# Fitting a nanobody to a DUF2442 protein

A phenylalanine sits in a loop of our target, a DUF2442 domain-containing protein from Spirochaetales. Its aromatic ring shares the surface with tyrosines, leucines, a methionine and several aspartates, so a binder meets both oily and charged groups. Our binder is a nanobody, a single antibody domain with three variable loops, CDR1 to CDR3, on a supporting framework.

Target sequence: MYIKDGICYAGELVPEIEVSSIKILDDGMLLVEFSTGETRLFDVTSLLGKGSAFAPLAKEENRLTAKVTHGFVSWLDGEIDIAPETLYAESFKYSKEDYA

Starting nanobody: QVQLVESGGALVQPGGSLRLSCAASGFTSRIIIMRWYRQAPGKEREWVAAIFSPNGSTTYEDSVKGRFTISRDDARNTVYLQMNSLKPEDTAVYYCAAKSISILGDDDEIRIKKHWGQGTQVTVSS

Computed backbone of the complex, before any changes:
């Protein structure tokens, strides 16, 4: 809910974000496509600092289990997951012009 | 090419402070993530702190939380590690690292390359 020009909206000006697809890249990076149509880059090793639940992602073999399940990215058959909004907020914009 | 040069390592007494610097040169907008690592004698290199673009969020290894602060000066292409309340256990060679990304053509060929500095020695001893 928000107010604009004195009118109260029961609204979501921002649609819910889901992950559409991923591609596993070298050195802990994921290329992530979101429901917004955006493609972004995410460093999975950034999760190591967010809590002990992510500690298994220090090993490459565990990072290679990444998959999309119901709009979420998960590892180890769902034992580890991350909210799509968090993934979006921690990811980088991707533009071919910026990476020539 | 990207080059990373650390400086600021020194001998300090327990409880002291140091500020490490990592100057990036040859930068062409390929550096995304800057990190500090450290390696104590006889141990594996471990990460210490990271600063992430675009939101500027920071993360720290548990043993340095509250004592170390990573920061970035975009105008100088320099990342800093402010180290306070130093302990003998913090003795190590500290390394700056950066990840660079290259995109080749329109075929989604993305290459991730990690760059390391030469290291700077920090010694905490009475």
């Amino acid at each position: 809910m928000y107010i604009k020009d004195g009118i109260c909206y029961a609204g979501e000006l921002v649609p819910e974000i889901e992950v559409s697809s991923i591609k596993i890249l070298d050195d802990g990076m994921l290329l992530v496509e979101f429901s917004t149509g955006e493609t972004r880059l995410f460093d999975v090793t950034s999760l190591l600092g967010k809590g002990s639940a992510f500690a298994p992602l220090a090993k490459e073999e565990n990072r290679l289990t990444a998959k999309v399940t119901h709009g979420f990215v998960s590892w180890l058959d769902g034992e580890i997951d991350i909210a799509p909004e968090t993934l979006y907020a921690e990811s980088f914009k991707y533009s071919k012009e910026d990476y020539a | 090419q990207v080059q990373l040069v650390e400086s600021g390592g020194a001998l300090v007494q327990p409880g002291g402070s140091l500020r490490l610097s990592c100057a990036a040169s040859g930068f062409t907008s390929r550096i995304i993530i800057m990190r500090w690592y450290r390696q104590a004698p006889g141990k594996e290199r471990e990460w210490v702190a990271a600063i992430f673009s675009p939101n500027g969020s920071t993360t720290y290894e548990d043993s340095v939380k509250g004592r170390f602060t990573i920061s970035r000066d975009d105008a100088r292409n320099t990342v800093y590690l402010q180290m306070n309340s130093l302990k003998p256990e913090d003795t190590a060679v500290y390394y700056c690292a950066a990840k660079s990304i290259s995109i080749l053509g329109d075929d989604d060929e993305i290459r991730i390359k990690k760059h390391w500095g030469q290291g700077t020695q920090v010694t905490v001893s009475s």

Every structure and binding outcome here is predicted by computer, not measured. Residues are numbered sequentially along each chain, without an antibody numbering scheme.

At the start, the nanobody's CDR1 and CDR2 gather around that phenylalanine, F92, while CDR3 stretches from target D27 to target Y99. A script makes each design by changing the parent sequence, meaning the best nanobody so far. Changed positions always belong to the nanobody, and changes carry forward only when they improve on the parent.

## Design 1

Q: Nanobody I32 rests on target F92, and N55 grazes target A89 and E90. What follows from I to V at position 32 and N to H at position 55?

A: The modelled interaction stays about the same. Neither new residue keeps a steady contact, suggesting that the old contacts contribute little.

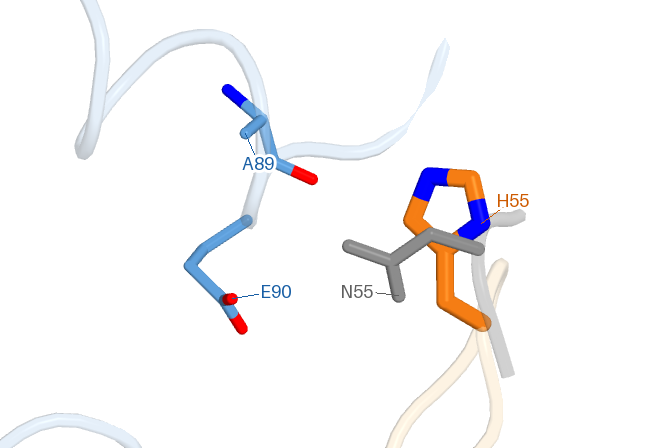
N to H at position 55 near target A89 and E90, with the old side chain gray, the new one orange and target residues blue. In every panel, a dashed line is a polar contact in that particular model; the text goes by what most predictions agree on, which may be fewer bonds.

## Design 2

Q: Nanobody F52 lies against target S46 and F92, while N55 skims target A89 and E90. What about F to H at position 52 with N to S at position 55?

A: Predicted strength is essentially unchanged. H52 only brushes target D43 and F92, and S55 has no lasting partner. The contacts don't explain why the lost packing is tolerated.

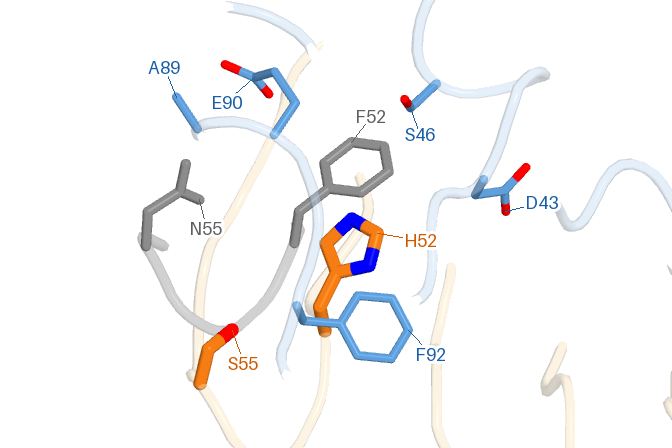
F to H at position 52 and N to S at position 55, with target D43, S46, A89, E90 and F92.

## Design 3

Q: Nanobody I33 touches target D43 and F92, and I112 touches target M29. How do I to P at position 33 and I to Q at position 112 fare?

A: The modelled interaction gets much weaker, and the nanobody cannot be placed reliably. Proline may distort the backbone, or polar glutamine may suit the oily methionine poorly.

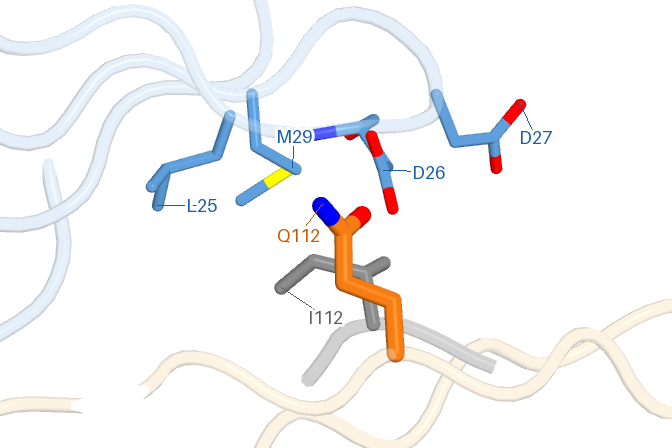
I to Q at position 112, overlaid on the parent's pose, with target L25, D26, D27 and M29.

## Design 4

Q: Nanobody I32 meets target F92, and I101 meets target L41 and Y99. What comes of I to S at position 32 plus I to Y at position 101?

A: The result is a weaker modelled interaction with an uncertain pose. Serine gives up nonpolar surface and tyrosine may crowd its neighbours, so either could be responsible.

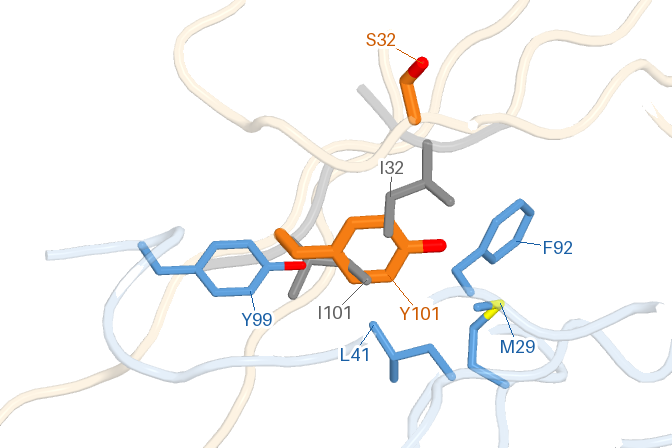
I to S at position 32 and I to Y at position 101, with target M29, L41, F92 and Y99.

## Design 5

Q: Nanobody S29 brushes target D98 and Y99, while I112 leans on target M29. What do S to N at position 29 and I to K at position 112 do?

A: They make the modelled interaction far weaker, leaving no dependable pose. As in design 3, a polar side chain at 112 may be the problem, though neither design isolates it.

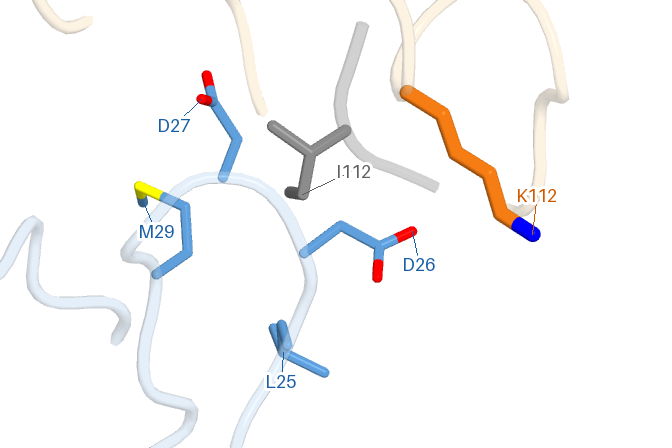
I to K at position 112, overlaid on the parent's pose, with target L25, D26, D27 and M29.

## Design 6

Q: Nanobody L104 has no steady target contact, and I112 has target M29. What happens with L to G at position 104 and I to V at position 112?

A: The modelled interaction holds level. G104 also lacks a partner, while V112 sits against target D26 and M29. Valine plausibly preserves the nonpolar fit.

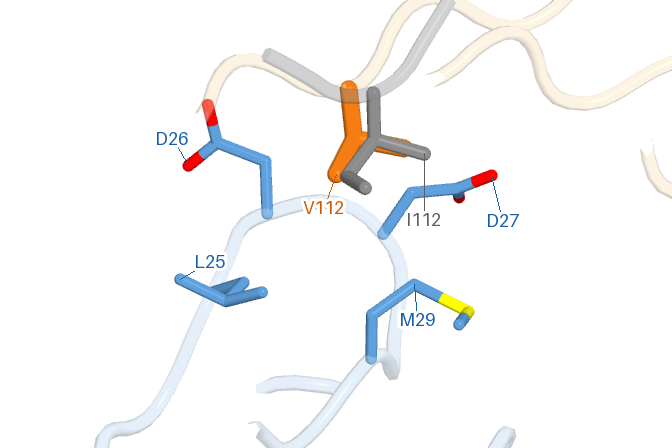
I to V at position 112, with target L25, D26, D27 and M29.

## Design 7

Q: Nanobody N55 lightly touches target A89 and E90. Does N to D at position 55 matter?

A: Predicted strength hardly moves. D55 makes no stable contact, and with histidine and serine also tolerated, this position looks peripheral.

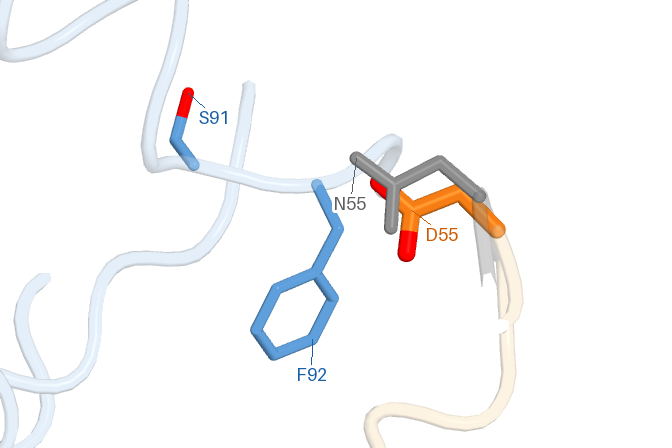
N to D at position 55, with the parent overlaid on the new pose near target S91 and F92.

## Design 8

Q: Nanobody K99 forms salt bridges with target D27 and D43, hydrogen bonds to the D27 backbone and lies against D27 and M29. What about K to H at position 99?

A: The modelled interaction gets weaker, and no trustworthy pose emerges. Histidine, shorter and mostly uncharged, probably cannot link the two aspartates as lysine does.

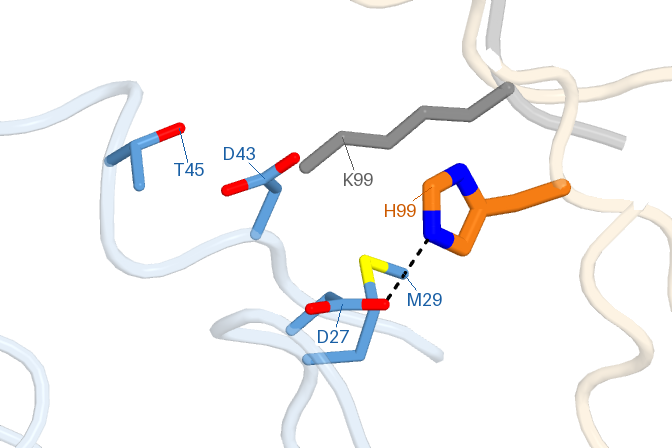
K to H at position 99, with target D27, M29, D43 and T45.

## Design 9

Q: Nanobody I33 contacts target D43 and F92, while R35 makes a salt bridge to target D43 and a hydrogen bond to T45. What follows from I to Y at position 33 and R to L at position 35?

A: The modelled interaction gets much stronger, and this becomes the parent sequence. Y33 lies across target D43 and T45, while L35 just grazes T45. Nanobody K99 adds packing against target D43, W47 reaches target L48, and I101 trades target L41 for F92. Removing the long arginine may let the surfaces settle together, though this design alone cannot divide the credit.

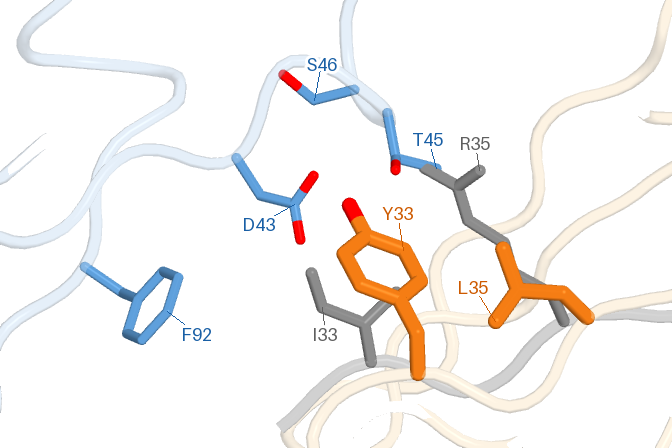
I to Y at position 33 and R to L at position 35, with target D43, T45, S46 and F92.

## Design 10

Q: Nanobody I103 nestles among target Y94, K96 and Y99, sharing a backbone hydrogen bond with Y99. How does I to V at position 103 fare?

A: The modelled interaction weakens. The pose shifts, and of those contacts V103 retains only the packing against Y99. Isoleucine's extra carbon seems to help fill this space and hold the backbones together.

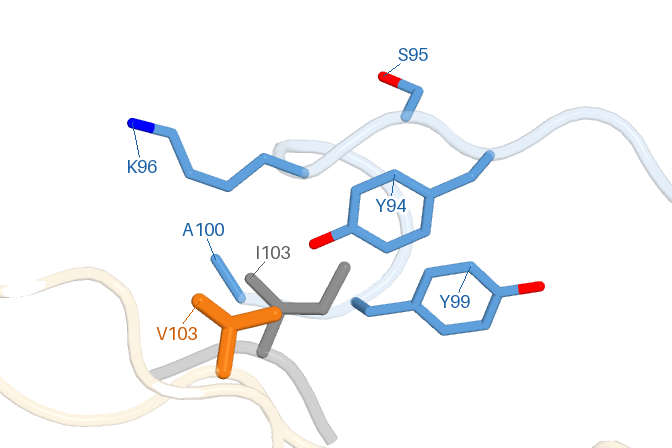
I to V at position 103, with target Y94, K96 and Y99.

## Design 11

Q: Nanobody R30 touches target Y99 and pairs with target D98, while K114 pairs with target D27. What do R to L at position 30 and K to R at position 114 do?

A: A far weaker modelled interaction results. L30 keeps target Y99 but loses D98, whereas R114 keeps the salt bridge to target D27 without the close packing. The lost charge at 30 is a plausible cause, but it is not tested alone.

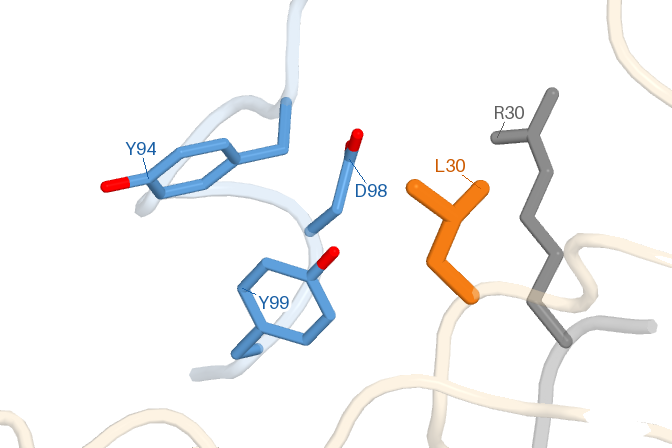
R to L at position 30, with target Y94, D98 and Y99.

## Design 12

Q: Nanobody Y33 covers target D43 and T45. What happens with Y to I at position 33, restoring the starting residue?

A: The modelled interaction is about as strong as before, so the parent keeps Y33. I33 touches target D43 but not T45. This design differs from the start only by L35, which points to that leucine as the main source of design 9's gain.

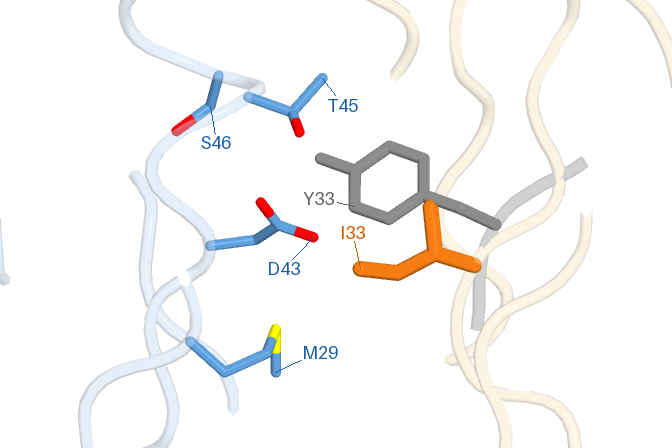
Y to I at position 33, with target M29, D43, T45 and S46.

## Design 13

Q: Nanobody L35 skims target T45, and N55 now has no steady contact. What comes of L to R at position 35 with N to G at position 55?

A: The modelled interaction becomes much weaker. R35 regains its salt bridge to target D43 and hydrogen bond to T45, yet the pose shifts. Glycine could contribute, but alongside design 12 this suggests that accommodating arginine costs more than its bonds repay.

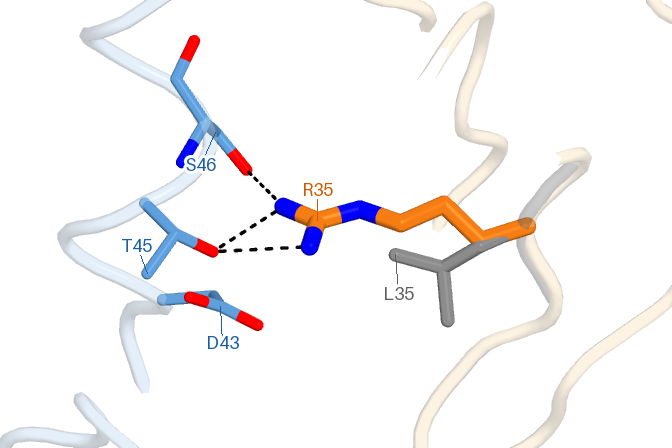
L to R at position 35, with the parent overlaid on the new pose near target D43, T45 and S46.

## Design 14

Q: Nanobody K99 bridges target D27 and D43 beside M29, and S102 brushes target Y99. What about K to Y at position 99 with S to T at position 102?

A: Predicted strength falls sharply. In a shifted pose, the new tyrosine lies on target M29 and F92, and T102 has no steady partner. Losing both salt bridges is the likely cause, consistent with design 8.

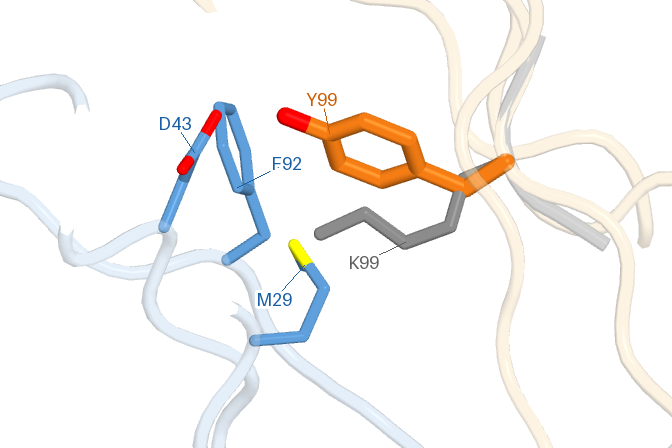
K to Y at position 99, with the parent overlaid on the new pose near target M29, D43 and F92.

## Design 15

Q: Nanobody S53 makes no steady contact with the target. What does S to V at position 53 do?

A: It makes the modelled interaction far weaker. V53 has no target partner either, but elsewhere nanobody Y33 loses packing with target T45, and K99 with target D27. Branched valine may reshape CDR2 and disturb the neighbouring loops.

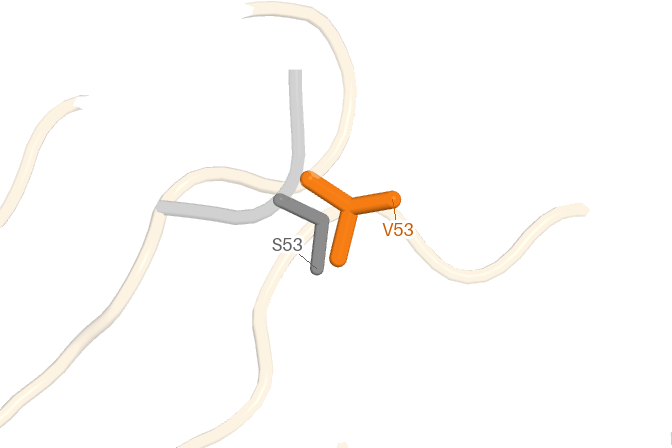
S to V at position 53, with no target residue close enough to draw.

## Design 16

Q: Nanobody F52 rests against target F92. How does F to Y at position 52 fare?

A: The modelled interaction weakens greatly. Y52 keeps target F92 and adds a hydrogen bond to target Y99, but nanobody Y33 loses target T45 and I101 loses target F92. Making room for the hydroxyl may disrupt the wider fit.

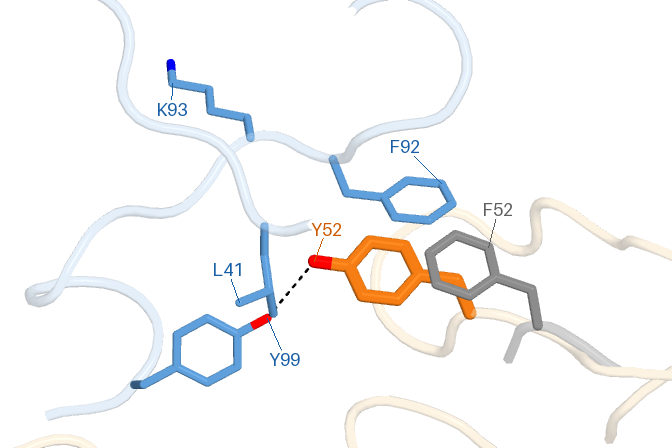
F to Y at position 52, with target L41, F92, K93 and Y99.

## Design 17

Q: Nanobody I112 now touches target D26 and M29. What follows from I to V at position 112 alone?

A: The modelled interaction gets stronger, and V112 joins the parent sequence. Valine touches the same residues, so the contacts don't explain the gain. In design 6, the earlier parent or the accompanying G104 may have masked it.

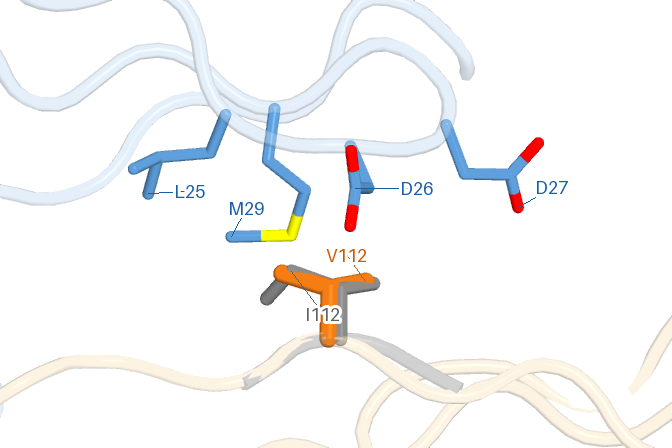
I to V at position 112, with target L25, D26, D27 and M29.

## Design 18

Q: The backbone of nanobody G105 hydrogen bonds to target K96. What happens with G to Y at position 105?

A: The modelled interaction comes out weaker. Y105 merely grazes target K96 and the hydrogen bond disappears, although nanobody D108 gains packing there. Glycine's flexibility probably helps the loop present its backbone.

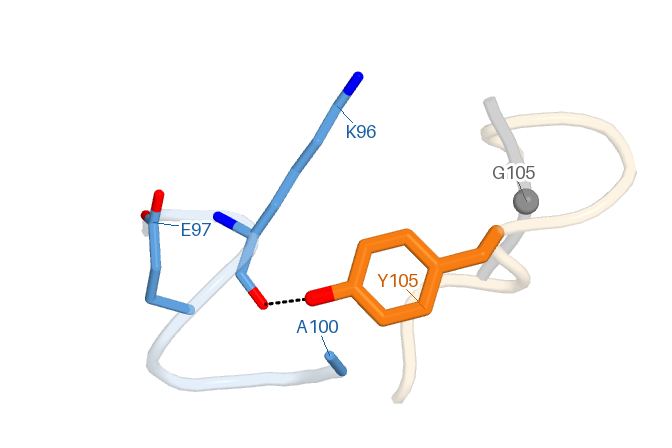
G to Y at position 105, with target K96, E97 and A100.

## Design 19

Q: Nanobody F52 still meets target F92. What about F to L at position 52?

A: The modelled interaction gets much weaker. L52 still reaches target F92, but nanobody Y33 loses target T45. A flat ring may fit better here, which would also accord with histidine being tolerated in design 2.

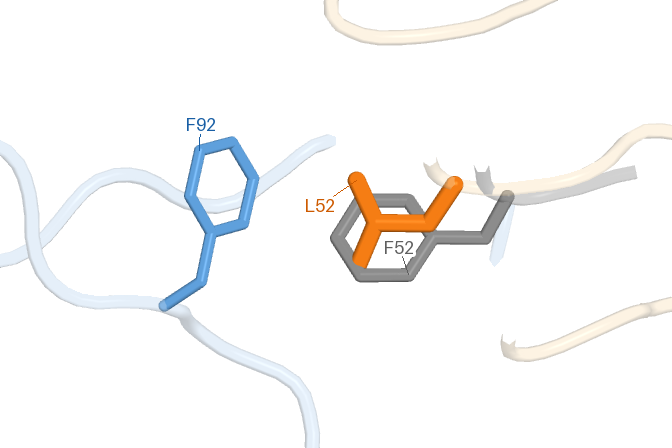
F to L at position 52, with target F92.

## What this target wants

The best overall is design 17, with a modelled interaction far stronger than the start's. It carries I to Y at position 33, R to L at position 35 and I to V at position 112.

Final nanobody: QVQLVESGGALVQPGGSLRLSCAASGFTSRIIYMLWYRQAPGKEREWVAAIFSPNGSTTYEDSVKGRFTISRDDARNTVYLQMNSLKPEDTAVYYCAAKSISILGDDDEIRVKKHWGQGTQVTVSS

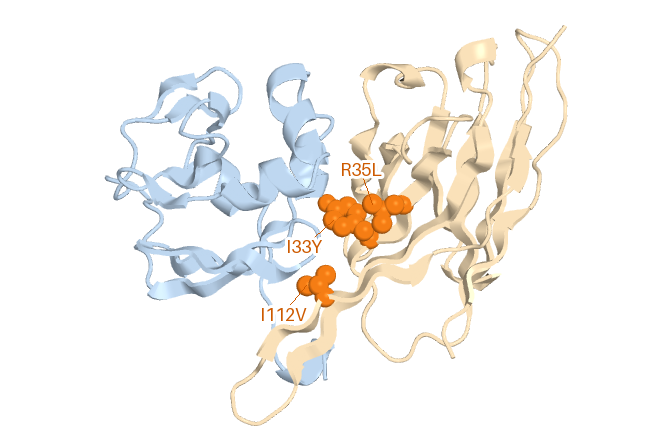
The final complex, with the target pale blue, the nanobody pale orange and side chains that differ from the start as orange spheres.

The predictions favor a CDR3 that combines nonpolar packing with well-placed charges. Nanobody I101 covers target M29 and Y99, I103 fits among target Y94, K96 and Y99, and I110 meets target L25, L31 and Y94. Position 112 does best with a small nonpolar valine beside target M29. Among the charges, nanobody K99 spans target D27 and D43, K114 pairs with target D27, and D108 pairs with target K96.

In the other loops, the predictions favor leucine over arginine at 35, phenylalanine at 52 against target F92, serine at 53 and possibly arginine at 30. Position 33 accepts tyrosine or isoleucine, and 55 tolerates several polar residues.

They argue against removing the charge at 99, shortening 103, enlarging 53 or 105, placing tyrosine or leucine at 52 and, less certainly, making 112 polar. On this surface, an extra salt bridge or hydrogen bond appears to be a poor trade when it disturbs the surrounding fit.